# Nanobody mutations against a rhodanese domain protein

The target is a rhodanese domain-containing protein from a Vulcanimicrobiota bacterium. Its binding site consisted mostly of loops, including the N-terminus, with a few helix and strand residues.

Target sequence: MPRTSITAEELRNAAPNSVTLIDVRAKPDKQQLRGARRYDPEKLMKAEELDLPLPHDGPLVLYCGHGNSSAKLAERFRDAGFLNALYLEGGYAAAEEAGLPLEELSQEQPIPGEPDAGIKRI

Starting nanobody (VHH): QVQLVESGGGLVQAGGSLRLSCAASGSTISDYVVGWYRQAPGKQREVVATSNYDGKTYYADSVKGRFTISRDNDKNTVDLQMNNLKPEDTADYYCRAQRLITGGIWADYWGQGTQVTVSS

A model of the two together, with the target as the first chain:
């Protein structure tokens, strides 16, 4: 059976830099998984295309707070051509409990091709 | 334990067509993301086309509309139909199969490659 998810223990045991971590929490507090790239989940769901500067040739692991909402986004990533996209079971909470490295929140990444988001023309 | 053997490479004139085939053995590819990659001299290896187990596909922008990936789980093969070939398509072409297995191990198998040369 093909897998669509990874556990926090499996992620902790994965080779360094072998996956791309994608933080899709709607309301993150102060920290993220180390090295994660952050995207707004509502903007990802609304985008017509997911033309993101992310690798198409390796695993992407999406995580939300507790793991329920990231499964849908992972499927949307696969539909958009990120065929190795998975979600993290238990989300950020499971990763924190498993002792994965954390860091301060990075800047939220832009989503190219968004509908007009009030971009001011000058 | 998957072994991948590519075939179908060769010399072709610009505008021509070529079909690459990848035969897998040792295990079925039905649970794998499979695909074709290429590397031109002096360049990094890049993804050309991929296909997952549920029929979803991805194509690099440079080949969209010209190349078609197809998988046949019964024959355990993945093919790349290349049409309207250009000199820029000249490269070594590699088959790849990937999946996540128990314990967080990312299974990642490569073939040895087949050379495609597109002359002008």
């Amino acid at each position: 059976m093909p897998r669509t998810s990874i556990t926090a223990e499996e992620l902790r045991n994965a080779a360094p830099n072998s996956v791309t971590l994608i933080d899709v929490r709607a309301k993150p507090d102060k920290q993220q998984l180390r090295g994660a790239r952050r995207y707004d989940p509502e903007k990802l769901m609304k985008a017509e295309e997911l033309d993101l500067p992310l690798p198409h040739d390796g695993p992407l692991v999406l995580y939300c707070g507790h793991g329920n909402s990231s499964a849908k986004l992972a499927e949307r990533f696969r539909d958009a051509g990120f065929l190795n996209a998975l979600y993290l079971e238990g989300g950020y909470a499971a990763a924190e409990e498993a002792g994965l490295p954390l860091e301060e929140l990075s800047q939220e990444q832009p989503i190219p091709g968004e509908p007009d988001a009030g971009i001011k023309r000058i | 334990q998957v072994q991948l053997v590519e075939s179908g490479g060769g010399l072709v004139q610009a505008g021509g067509s070529l079909r690459l085939s990848c035969a897998a053995s040792g295990s079925t590819i039905s649970d794998y993301v499979v695909g074709w990659y290429r590397q031109a001299p002096g360049k990094q290896r890049e993804v050309v086309a991929t296909s997952n187990y549920d029929g979803k596909t991805y194509y690099a922008d440079s080949v969209k509309g010209r190349f078609t990936i197809s998988r046949d789980n019964d024959k355990n093969t993945v093919d790349l139909q290349m049409n309207n070939l250009k000199p820029e398509d000249t490269a070594d072409y590699y088959c790849r199969a990937q999946r996540l297995i128990t314990g967080g191990i990312w299974a990642d198998y490569w073939g040895q490659g087949t050379q495609v040369t597109v002359s002008s």

All structures and binding effects here were computed and have not been tested experimentally. Numbering is sequential along each chain, without an antibody scheme. Mutations were always in the binder, and each mutant was built on and compared with the current lead, initially the starting nanobody.

Mutant 1. Y58L replaced a CDR2 tyrosine that rested against target H56, G81 and L83. The mutation appeared to impair predicted binding severely. Leucine kept only G81, suggesting that the broad ring mattered, and a new salt bridge from binder R96 to target D57 did not compensate.

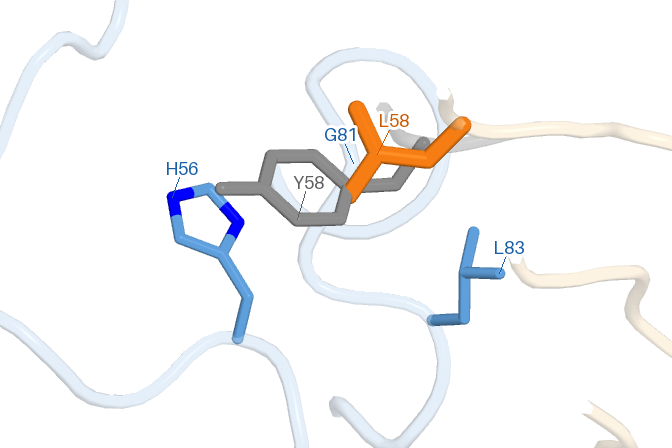
Y58L near target H56, G81 and L83, with the old side chain gray, the new one orange and target residues blue. The close-ups each come from a single predicted structure, whose polar contacts are dashed; the text counts only contacts that most of the models share.

Mutant 2. W106S removed a CDR3 tryptophan lying against target P59, N84 and L86. Following this mutation, the complex showed much weaker predicted binding. The binder could not be placed reliably, probably because a small polar serine left this largely nonpolar patch uncovered.

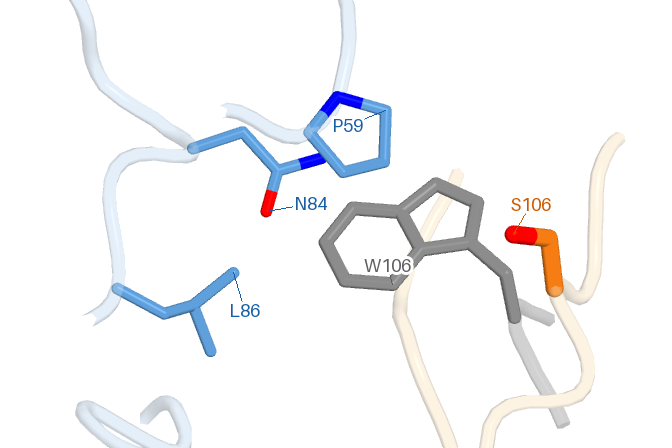
W106S near target P59, N84 and L86.

Mutant 3. K56R changed a CDR2 lysine that touched target R78 and formed a salt bridge with D79. Taken on its own, it was predicted to favor binding, and it became the current lead. Arginine kept those contacts and also bridged to target E75. Reaching both acids with its broad guanidinium group plausibly outweighed repulsion from R78 and the loss of binder Y58's contact with target L83.

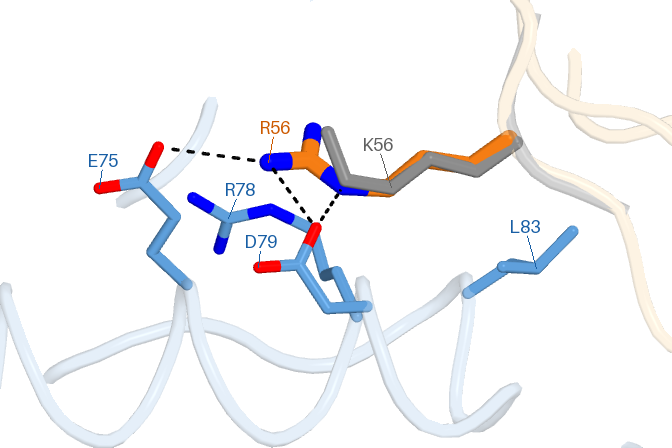
K56R with target E75, R78, D79 and L83.

Mutant 4. D31Y+Y58R altered CDR1 D31, which touched target P2, and Y58, which lay on target H56 and G81. Against the current lead, the mutant lost heavily on predicted affinity. No dependable pose emerged. Losing the ring at 58 was a likely cause, although D31Y may have contributed.

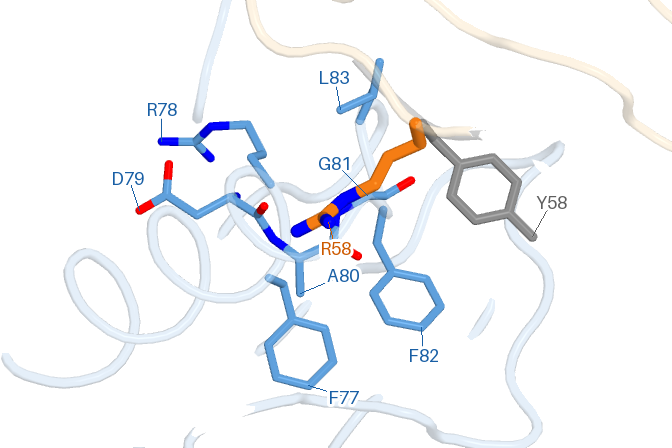
Y58R laid onto the earlier design's pose, beside target residues F77 to L83.

Mutant 5. N52D+T57Y changed CDR2 N52, which packed against target L83, and T57, which grazed target G81 and L83. The pair appeared to improve modeled binding and joined K56R in the current lead. Both new residues touched the target only lightly, and binder R56 lost its bridge to target E75. The contacts did not explain the gain, and neither mutation could be credited separately.

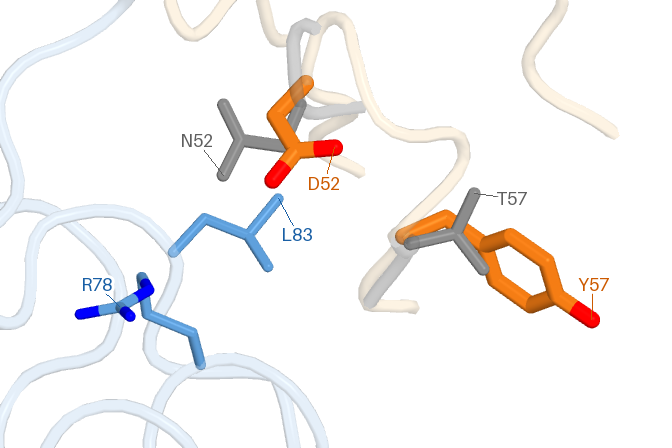
N52D+T57Y near target R78 and L83.

Mutant 6. D52Y+Y58D replaced the aspartate grazing target L83 and the tyrosine on target H56 and G81. Following these mutations, the complex showed sharply impaired predicted binding. Its pose was uncertain. Crowding at 52, a charge in place of the ring at 58, or both could have been responsible.

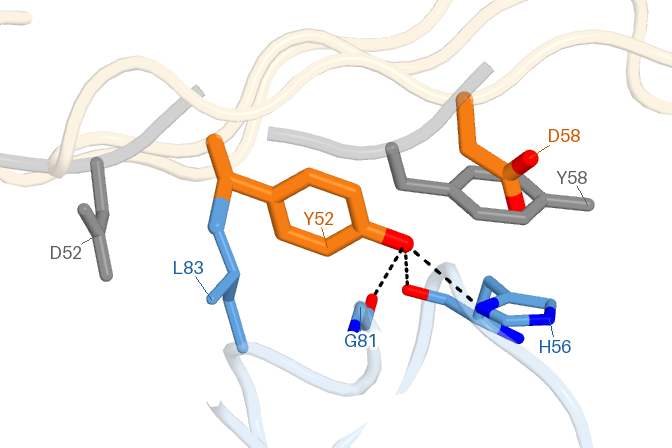
D52Y+Y58D near target H56, G81 and L83.

Mutant 7. D31N+Y58F changed D31, now only brushing target M1 and P2, and Y58, still on target H56 and G81. Taken together, they appeared roughly binding-neutral in the model and were not kept. Both new residues preserved the old contacts, and binder R56 regained target E75. The hydroxyl at 58 therefore seemed dispensable as long as the ring remained.

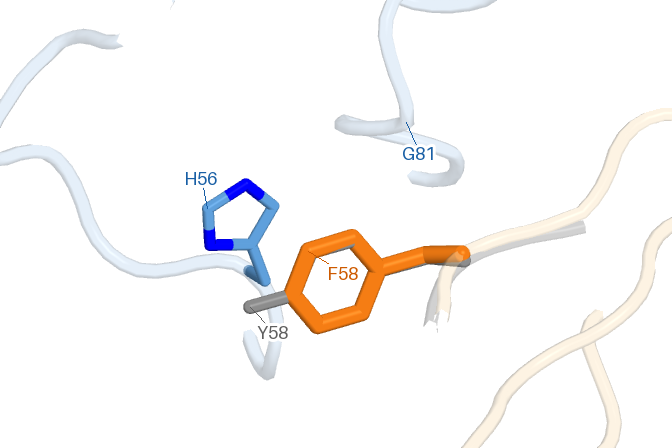
Y58F against target H56 and G81.

Mutant 8. D52E added one methylene to the residue skimming target L83. Against the current lead, it lost by a wide margin on predicted affinity. The model found no convincing pose. Since asparagine and aspartate had both been accommodated, length was a likelier problem than charge.

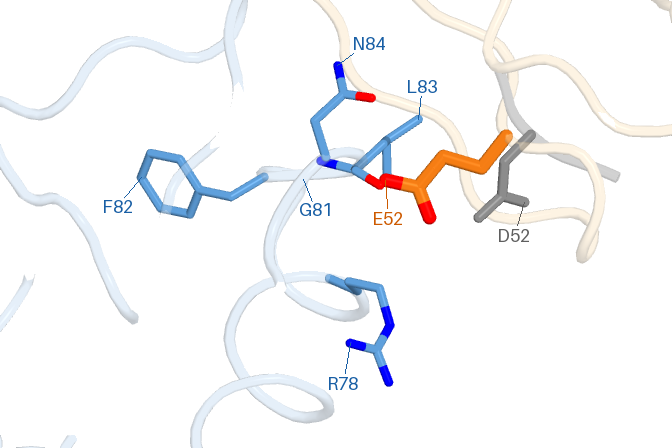
D52E laid onto the earlier design's pose, near target R78, G81, L83 and N84.

Mutant 9. L100D replaced a CDR3 leucine packed against target R3, I6 and L86. It appeared to impair predicted binding greatly. Aspartate kept R3 and L86 but lost I6, while binder V33 lost target N84. Despite the nearby arginine, this spot seemed to need a hydrophobic side chain.

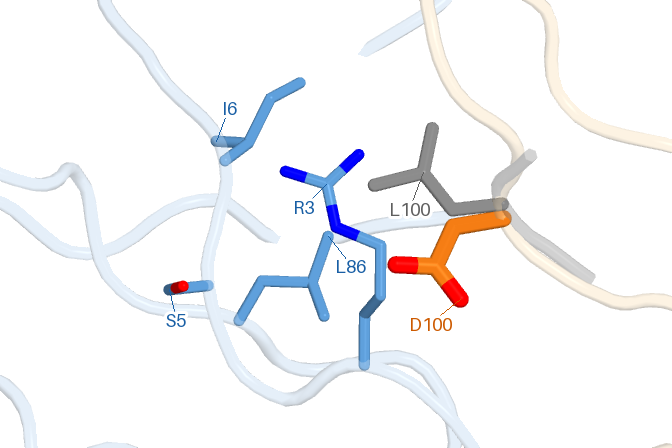
L100D among target R3, S5, I6 and L86.

Mutant 10. G103V added a side chain to a CDR3 glycine whose backbone hydrogen-bonded to target E10. Following the mutation, the complex showed far poorer predicted binding. The bond survived and binder R56 regained target E75, so the contacts offered no explanation. Valine may have strained a loop shape that suited glycine.

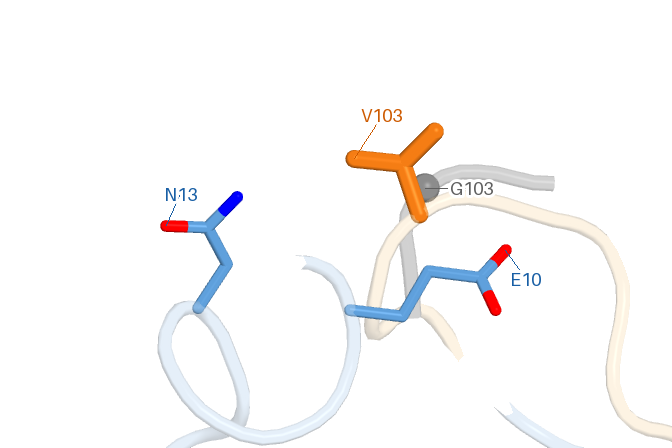
G103V near target E10 and N13.

Mutant 11. Y57R+Y58L replaced both neighboring CDR2 tyrosines, the first grazing target G81 and L83, the second lying on target H56 and G81. As a pair, they were predicted to disfavor binding strongly. R57 made no lasting contact, and L58 touched target A80 and G81 but missed H56, as in mutant 1. A new hydrogen bond from binder Y53 to the target R3 backbone and a restored bridge from binder R56 to target E75 did not rescue it.

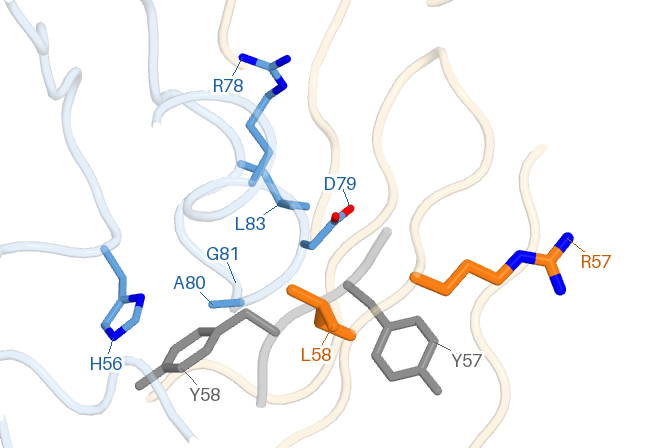
Y57R+Y58L near target H56, A80, G81 and L83.

Mutant 12. Q98E+L100V changed CDR3 Q98, which hydrogen-bonded to target N84 and the D57 backbone, and L100, which packed against target R3, I6 and L86. Against the current lead, the mutant lost badly on predicted affinity. Its placement was unreliable. Glutamate lacks glutamine's hydrogen-bond donor and valine has less reach than leucine, so either could have mattered.

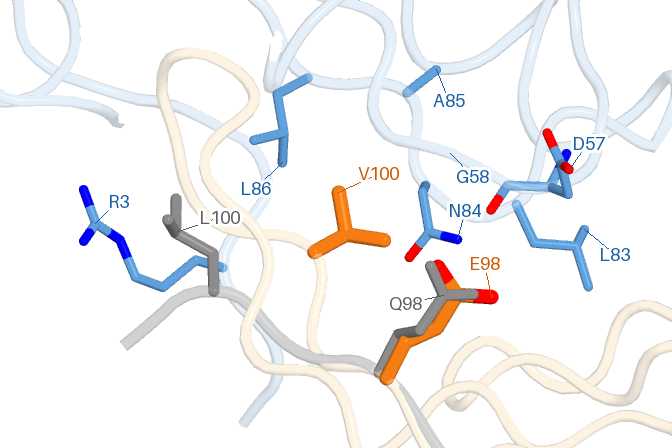
Q98E+L100V laid onto the earlier design's pose, near target R3, D57, N84 and L86.

Mutant 13. Y58I+G104N replaced the ring on target H56 and G81 and a CDR3 glycine in faint contact with target E10 and A14. The pair appeared to weaken modeled binding drastically. No settled pose resulted, consistent with the earlier nonaromatic replacements at 58, which left the effect of G104N unknown.

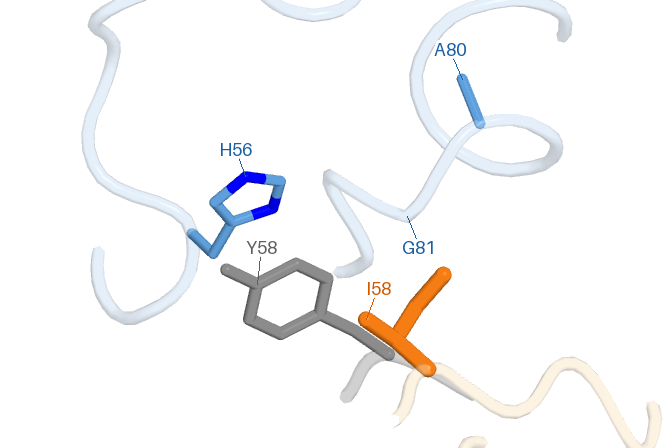
Y58I near target H56, A80 and G81.

Mutant 14. Y53W enlarged a CDR2 tyrosine that had no consistent target contact in the current lead. Following the mutation, the complex showed improved predicted binding, and Y53W was carried forward. Tryptophan packed against target P2, and proline's affinity for aromatic faces offered a likely reason. Binder R56 also regained target E75, though it had done so in weaker mutants too.

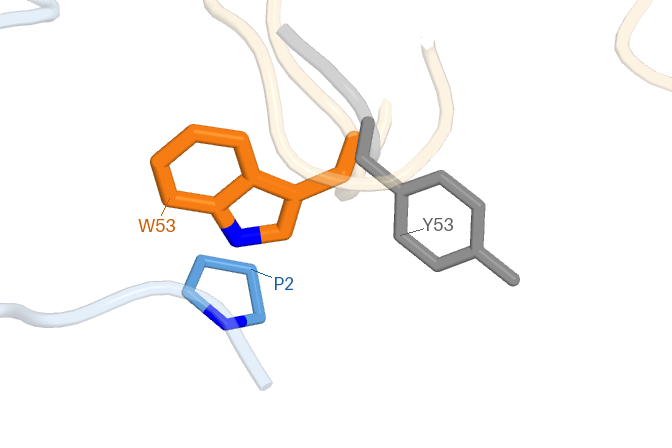
Y53W beside target P2.

Mutant 15. T102V exchanged a hydroxyl for a methyl on a CDR3 residue that only brushed target R3 and E10. Taken on its own, it appeared about neutral for predicted binding and was set aside. Valine made the same light contacts, suggesting that the hydroxyl contributed little.

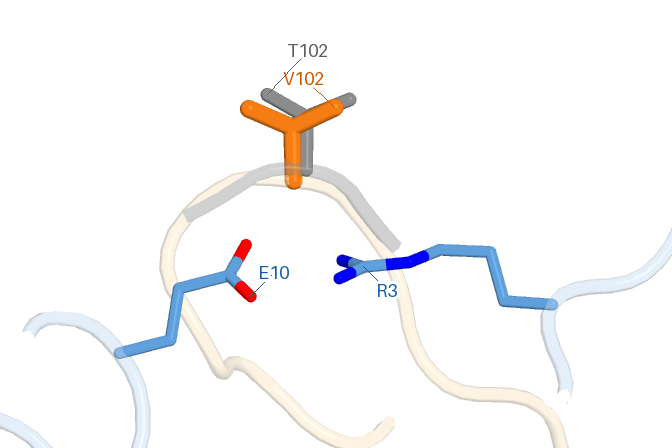
T102V near target R3 and E10.

Mutant 16. V33I+Q98E changed CDR1 V33, packed against target L83 and N84, and Q98, hydrogen-bonded to target N84 and the D57 backbone. Against the current lead, the mutant roughly tied on predicted affinity and was not adopted. I33 kept only L83, E98 lost its hydrogen bonds, and binder W106 gained contact with target G58. Those bonds seemed nonessential here, casting suspicion on L100V in mutant 12, although the backgrounds differed.

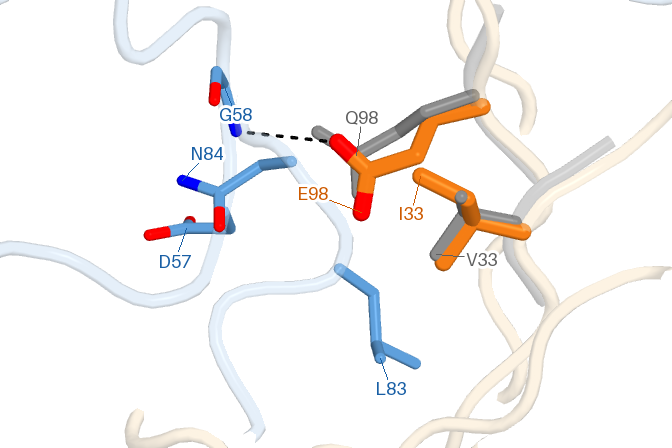
V33I+Q98E near target D57, G58, L83 and N84.

Mutant 17. I101V+T102S shortened CDR3 I101, whose backbone hydrogen-bonded to target R3, and T102, which skimmed target R3 and E10. The pair appeared to have little effect on predicted binding, and the current lead stayed. The contacts persisted, probably because they depended little on side-chain size.

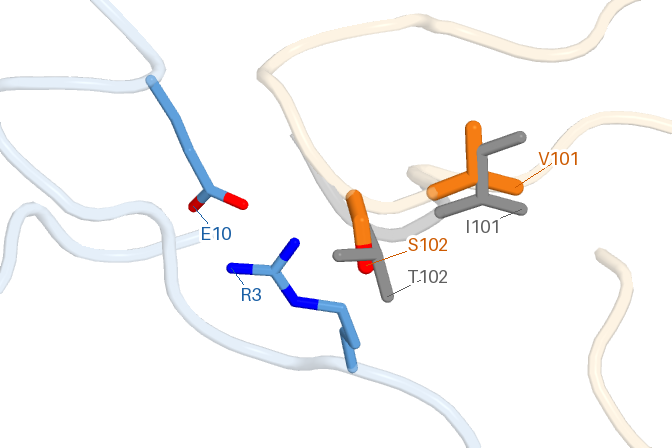
I101V+T102S near target R3 and E10.

## Final design

The best design was mutant 14, carrying N52D+Y53W+K56R+T57Y. It was predicted to bind far better than the starting nanobody, with a confidently modeled interface.

Final sequence: QVQLVESGGGLVQAGGSLRLSCAASGSTISDYVVGWYRQAPGKQREVVATSDWDGRYYYADSVKGRFTISRDNDKNTVDLQMNNLKPEDTADYYCRAQRLITGGIWADYWGQGTQVTVSS

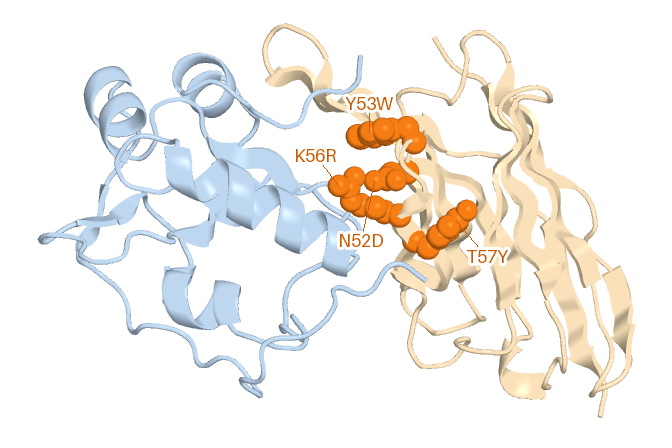
The final complex, with the target pale blue, the binder pale orange and side chains that differ from the start as orange spheres.

## What the predictions favored

The predictions favored aromatic and hydrophobic cover of the target's loops: tryptophan at binder 53 on target P2, tyrosine or phenylalanine at 58 on target H56 and G81, leucine at 100 on target R3 and I6, and tryptophan at 106 on target P59, N84 and L86. Arginine at binder 56 suited the acidic target residues E75 and D79. Binder 52 appeared to need a short side chain, with aspartate favored alongside tyrosine at 57.

Binder 101, 103 and 104 made backbone hydrogen bonds to target R3 or E10, and glycine was preferred over valine at 103. Binder Y37 and R96 contacted target D57 but were never varied. Conservative mutations at 31, 33, 98, 101 and 102 were tolerated in some mutants, without predicted gain.

The predictions argued against removing the rings at binder 58 or 106, lengthening 52, putting an acid at 100 or adding bulk at 103.